Minibinder design against a Cellvibrionaceae nuclear transport factor 2 family protein

Target sequence: MTPQALVELVTSFYHLFESGNAEAAADLLSEDIEWHNPMPEQIPFGGEYRGRAAVIAYWTELMAALEMGPMEVDQMVAQDDTVVVVGRESSTARSTGKEYQIHWVHLYKITDGKIVYVREYNHTAAMLQAFV

Starting binder sequence: MSKELLLEVLEVLLERSKDDPEVAEAIRELIKRVEALDDDDDDDSEGQKERIKEIISDVVAARLAKQ

Structure prediction before any mutation:
Amino acid sequence: MTPQALVELVTSFYHLFESGNAEAAADLLSEDIEWHNPMPEQIPFGGEYRGRAAVIAYWTELMAALEMGPMEVDQMVAQDDTVVVVGRESSTARSTGKEYQIHWVHLYKITDGKIVYVREYNHTAAMLQAFV
Amino acid sequence: MSKELLLEVLEVLLERSKDDPEVAEAIRELIKRVEALDDDDDDDSEGQKERIKEIISDVVAARLAKQ
């Protein structure tokens, strides 16, 4: 795929996820998707997920733990099979009512028009303060 | 979302809710409701999507009620 096609795929993925179309977003994942979001123990989601069902369960845990604010994409860089996205989010931890604002990085790998690998890089110290 | 995928999702959520008996019980009831769905039902796909959204919303509500 061209870099532009990779960027368009990831852009569509974010649009589907943020509009609440989780089923269509999951259709862009490979069946063997690997999703990584390392988190400290006090945050009630994150870790490693393999397969579409585990990733959808992770998204459900996110919705249960967070009142998610808007996500903003600042930059995308695509090369070979990889897309790197730099962005921002503001959310509220439902358990405490505390807000956080972070910059994040998401790394995607794409094969045959499907996302096969995701790793999130979050400002976990800022997020952790909202959960304690 | 297919019935099979939804059941797999609910089983993952059940395993991750083992420390919350009320949440686990609510998820077990949702699994039973999904298992009772007719695979050959050719009702409009919009009705199935709404049913699935209700099930996910019930899981979210069960987890919030324990916090």

All structures and effects on binding described here are unverified predictions from a structural model.

The first mutant of the starting design, which served as the parent, carried R16->F. Binder R16, in helix 1, lay against target Y49 and formed a salt bridge with target E61. Compared with the parent, the mutant showed a large loss of predicted affinity. The model could not place it reliably on the target. Phenylalanine cannot pair with a carboxylate, so losing the salt bridge was a likely cause.

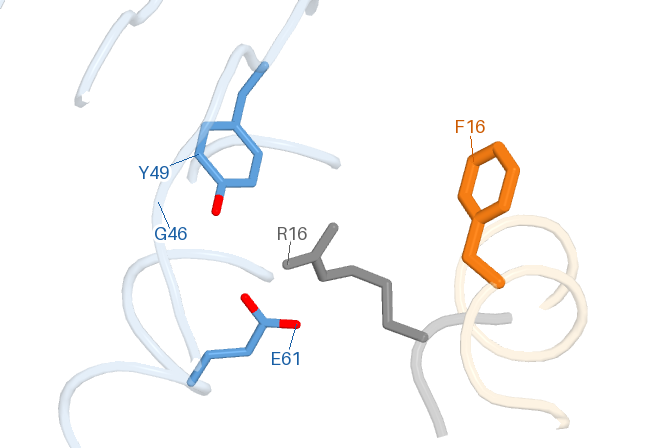
R16->F overlaid on the parent's pose near target G46, Y49 and E61, with the old side chain gray, the new one orange and target residues blue. In every panel, a dashed line is a polar contact in that particular model; some don't hold up in repeat predictions, and the text doesn't count them.

The next mutant combined E8->L + V12->I + L13->E in helix 1. Binder E8 grazed target A53, V12 rested on target A54 and A57, and L13 on target A57 and T60. Incorporating these changes sharply reduced the modelled affinity, and no dependable binding mode emerged. A glutamate at 13 would have put a charge on a largely nonpolar patch near target E61, although its effect was not isolated.

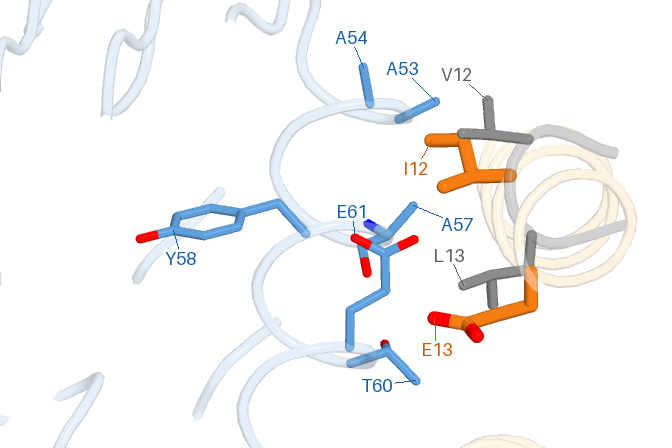
L13->E and V12->I overlaid on the parent's pose, with target A53, A54, A57, Y58, T60 and E61.

L13->A + L64->F altered the leucine covering target A57 and T60 and a helix 3 leucine that touched target R94. According to the model, the pair likely weakened binding greatly. The binder's position was again uncertain. Alanine may have been too short to fill the space at 13, but this mutant alone could not separate the two changes.

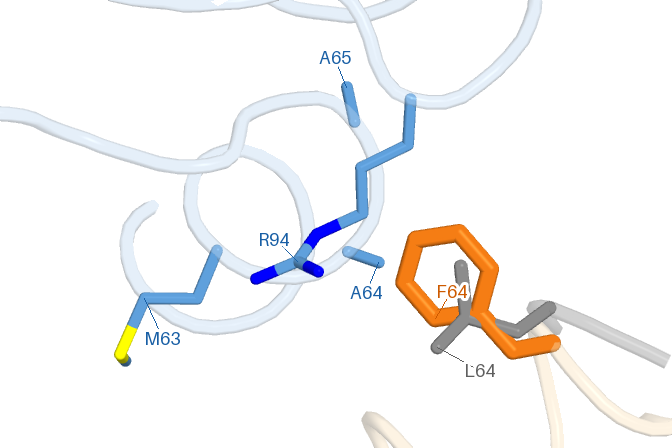
L64->F with target M63, A64, A65 and R94.

In V9->I + D42->K + L64->F, binder V9 had been sitting on target A53, I56 and A57, D42 had no lasting target contact, and L64 met target R94. The combination seemed favorable to predicted binding and became the parent. I9 kept the valine's partners and K42 made no stable contact. F64 lay against target P44, E61, A64 and A65, while binder V60 and R63 both gained contact with target E61. Binder L13 lost target T60, and R63 lost target A64. The ring plausibly suited the proline and alanine surface, and its presence here pointed to L13->A as the problem in the previous mutant.

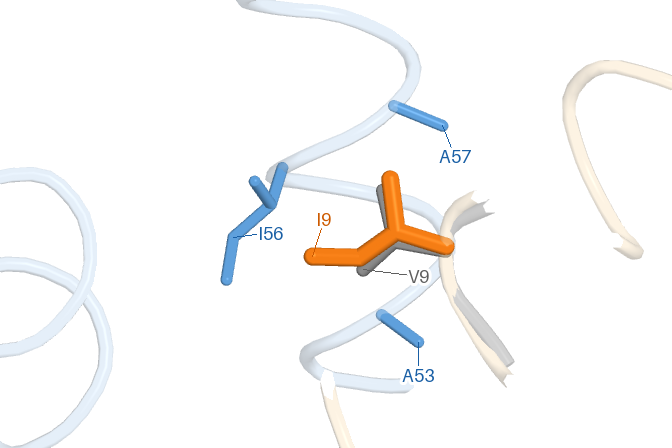
V9->I with target A53, I56 and A57.

L13->I + R16->M + F64->N replaced three binder residues around target E61. L13 also touched target A57, R16 made the salt bridge and a hydrogen bond to target Y49, and F64 covered the patch by target P44. Relative to the parent, computed affinity fell steeply, and the model found no convincing arrangement. Removing both the charge at 16 and the ring at 64 probably cost too much, though the blame could not be divided.

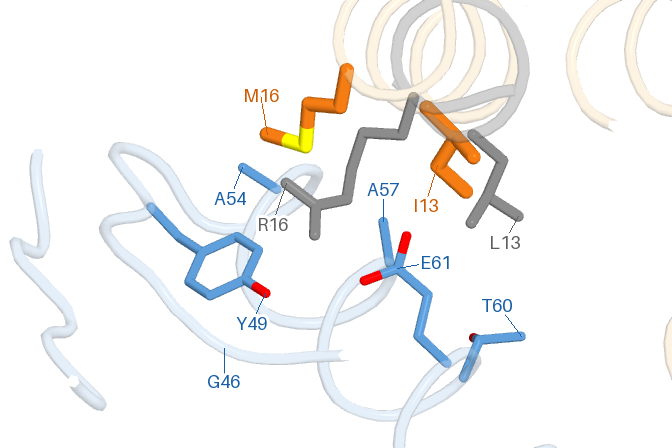
R16->M and L13->I overlaid on the parent's pose, with target G46, Y49, A54, A57, T60 and E61.

I9->V + E25->A + E46->Q restored valine over target A53, I56 and A57 and replaced two binder glutamates that had no steady partner on the target. Incorporating them left predicted affinity about the same, and the parent was kept. V9 touched the same residues as I9, positions 25 and 46 stayed out of contact, and binder M1 picked up target I56. Either branched side chain appeared to fit at 9, which made F64 a likelier source of the earlier gain than I9.

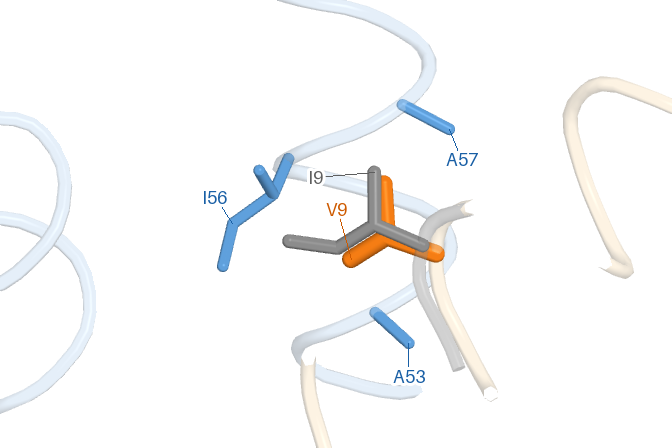
I9->V with target A53, I56 and A57.

Next came L5->W + S57->V + V60->Y. Binder L5, in helix 1, touched target A53. In helix 3, S57 brushed target A64, and V60 met target E61 and A64. The model indicated that this set likely diminished binding a great deal. W5 reached target E23, A26 and I56, V57 made only glancing contacts, and Y60 kept target A64 but not E61. Binder L13 and R63 also lost target E61, including an R63 salt bridge. The two large rings may have pushed the helices out of position.

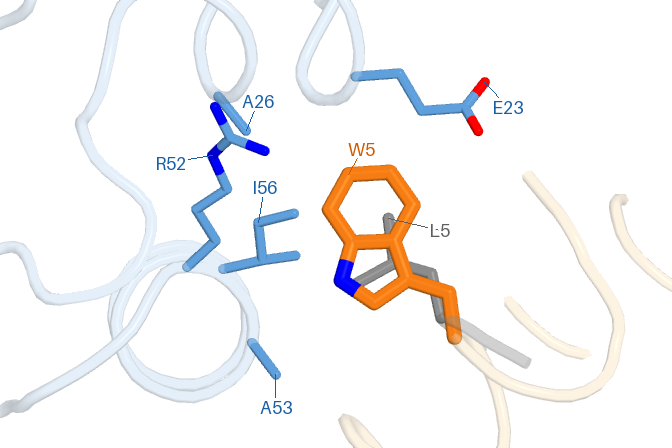
L5->W with target E23, A26, R52, A53 and I56.

V12->F enlarged the binder residue resting on target A54 and A57. Placed in the parent, it seemed unfavorable to modelled binding. F12 kept both alanines and reached target Y49, but binder R16 lost its contact and hydrogen bond with that tyrosine. The ring probably displaced the arginine from a more useful interaction.

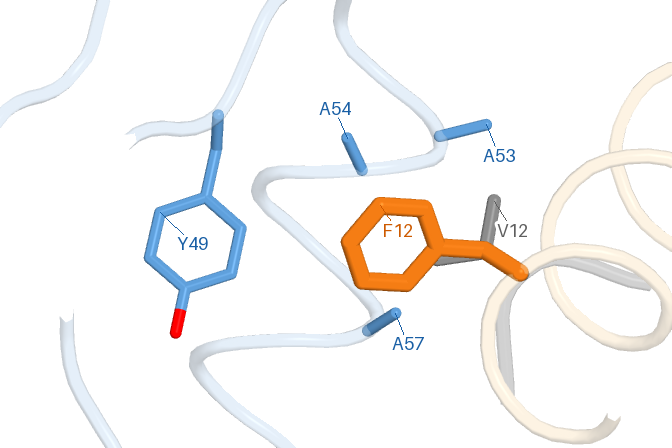
V12->F with target Y49, A53, A54 and A57.

L5->W was then tested alone, replacing the leucine on target A53. Compared with the parent, this binder showed a large drop in predicted affinity. W5 touched target R52, A53 and I56, while binder R63 lost contact with target E61. Tryptophan was apparently too bulky for this end of the interface, and it could have accounted for the loss in the triple mutant that contained it.

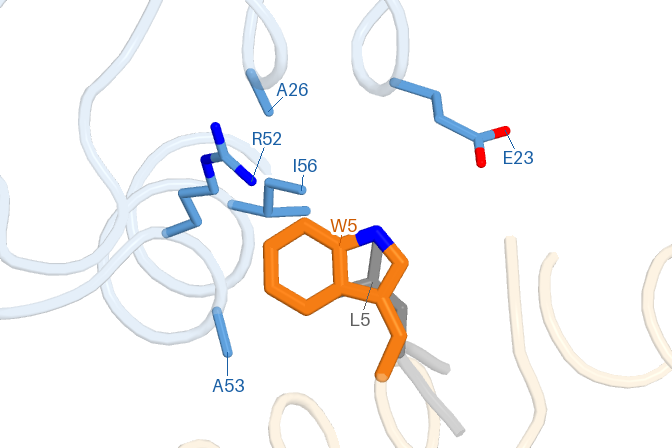
L5->W with target E23, A26, R52, A53 and I56.

F64->H exchanged the binder ring lying on target P44, E61, A64 and A65. Incorporating it reduced the computed affinity. H64 touched the same residues, so the likely difference was chemical: a smaller, polar ring gains less from burial against proline and alanine.

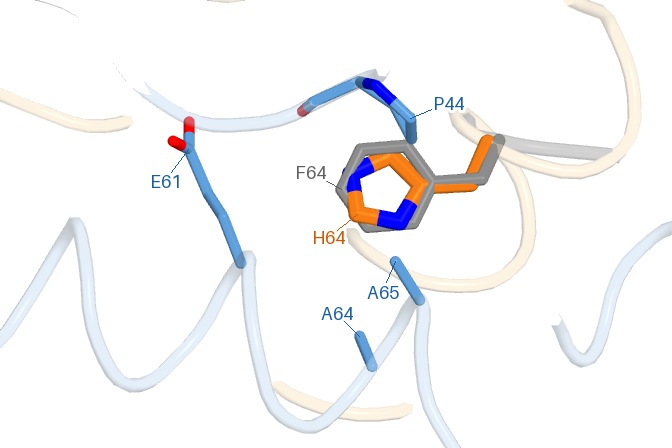
F64->H with target P44, E61, A64 and A65.

L13->F changed the binder leucine that contacted target A57 and E61. By the model's account, it likely weakened binding severely. F13 kept those partners and added target T60, but binder R16 lost its hydrogen bond to target Y49. The rigid ring may have crowded the middle of the interface and shifted the nearby arginine.

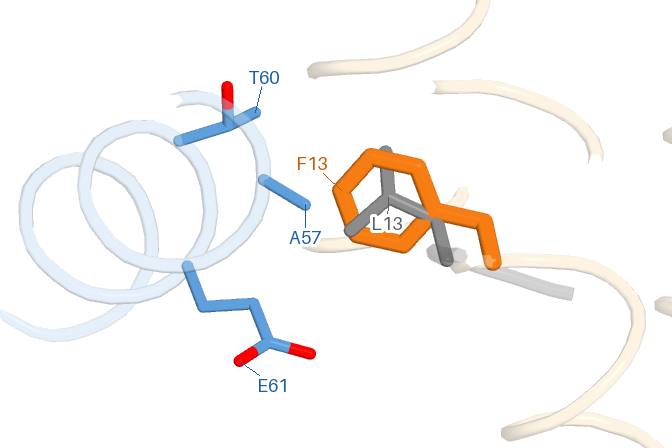
L13->F with target A57, T60 and E61.

A61->V altered a helix 3 alanine that only skimmed target A64. In the parent, it appeared detrimental to predicted binding. V61 made fuller contact with target A64, yet binder R16 lost both its hydrogen bond and its contact with target Y49. Extra bulk here may have tilted the binder, and valine also favors helices less than alanine does.

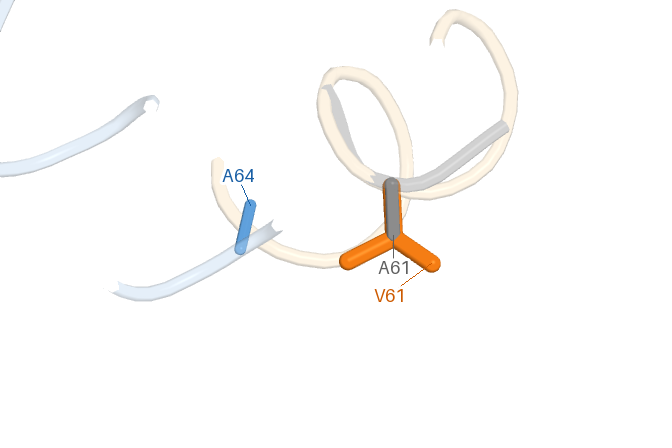
A61->V with target A64.

L13->F + S57->A paired the change at the leucine on target A57 and E61 with one at the serine beside target A64. Against the parent, the mutant showed a large loss of expected affinity. F13 again added target T60, which A57 of the binder only grazed, and R16 again lost its hydrogen bond to target Y49. Binder I9 also lost target A57, and R63 lost target E61. Since L13->F alone had fared similarly, the result said little about position 57.

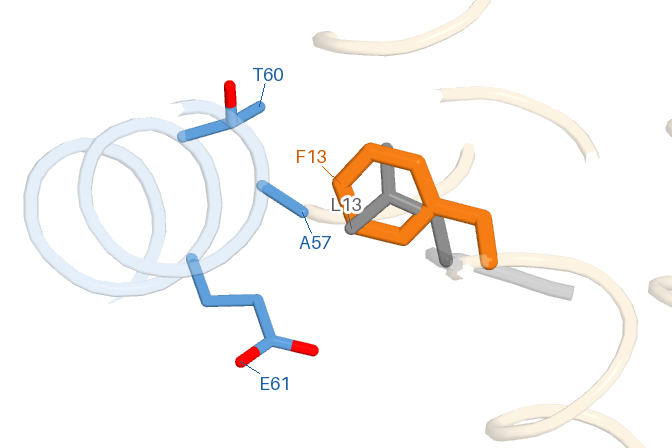
L13->F with target A57, T60 and E61.

K53->M + V60->L lay in helix 3, where binder K53 had no persistent target contact and V60 touched target E61 and A64. Incorporating the pair boosted predicted affinity, and this mutant became the parent. L60 extended to target T60 while keeping both earlier partners, and M53 lightly touched the same threonine. Binder R63 lost its salt bridge to target E61, which suggested that this bridge was dispensable. Better nonpolar coverage of the target helix was the likely reason, though neither change was tested alone.

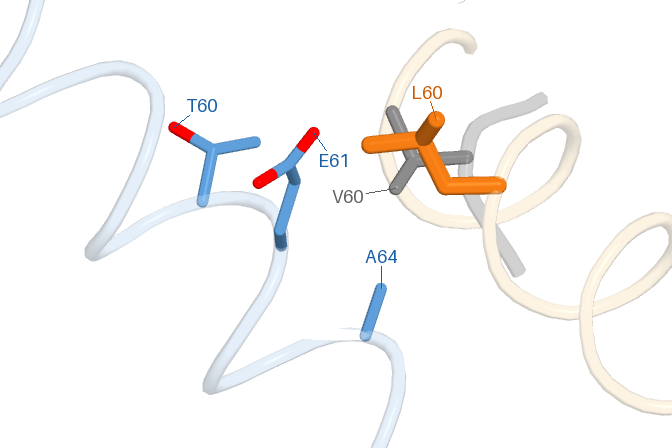
V60->L with target T60, E61 and A64.

S57->R replaced a binder serine that was only just within reach of target T60 and A64. The model indicated that it likely enhanced binding, and it was carried forward. R57 made only marginal contact with target T60, M63 and A64, so the contacts did not explain the gain. Arginine's greater preference for helices may have contributed.

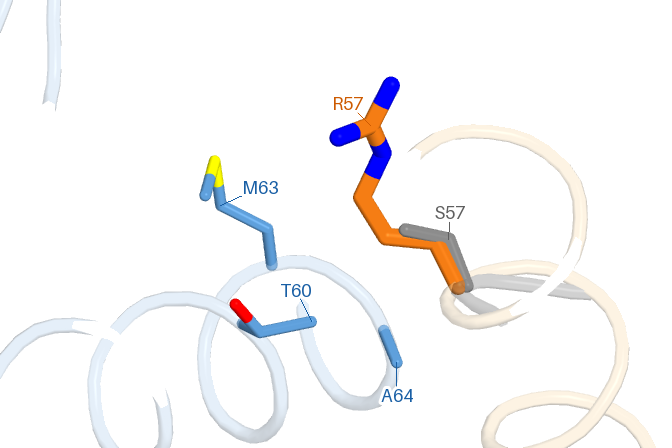
S57->R with target T60, M63 and A64.

A26->G + E50->A changed binder residues in helices 2 and 3, neither in regular contact with the target. Placed in the parent, the pair seemed strongly unfavorable to computed binding. Both positions stayed off the target, while binder A61 lost target A64 and binder I56 gained target T60. These small shifts did not explain the size of the loss. Glycine may have loosened helix 2, but that change was not isolated.

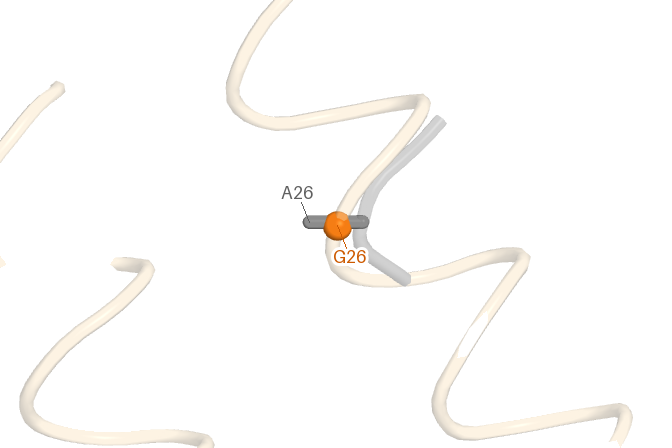
A26->G, with no target residue close enough to be drawn.

The best design was the S57->R mutant, which carried V9->I + D42->K + K53->M + S57->R + V60->L + L64->F. It had a confidently modelled interface and was predicted to bind far better than the starting design.

Final binder sequence: MSKELLLEILEVLLERSKDDPEVAEAIRELIKRVEALDDDDKDDSEGQKERIMEIIRDVLAARFAKQ

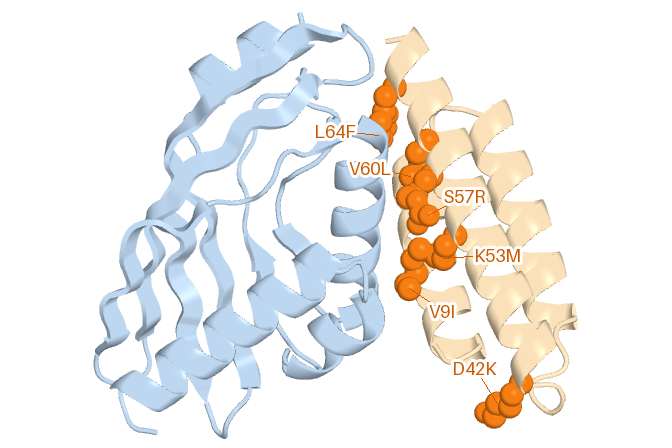
The final complex, with the target pale blue, the binder pale orange and side chains that differ from the start as orange spheres.

For this target, the predictions favored moderately sized aliphatic side chains along the alanine-rich helical surface from target A53 to A65. Binder helix 1 supplied leucine at 5, valine or isoleucine at 9, valine at 12 and leucine at 13. Its main polar anchor was R16, which in the final design paired with target E61 and hydrogen-bonded to target Y49 and the backbone of target G46. In helix 3, the favored residues were alanine at 61, phenylalanine at 64 against target P44, A64 and A65, and arginine at 57, along with leucine at 60 accompanied by methionine at 53. The predictions argued against aromatic rings at 5, 12 and 13, a polar ring at 64, valine at 61 and any change that removed R16 or drew it away from target Y49. More tentatively, they disfavored a small or charged residue at 13 and glycine within helix 2.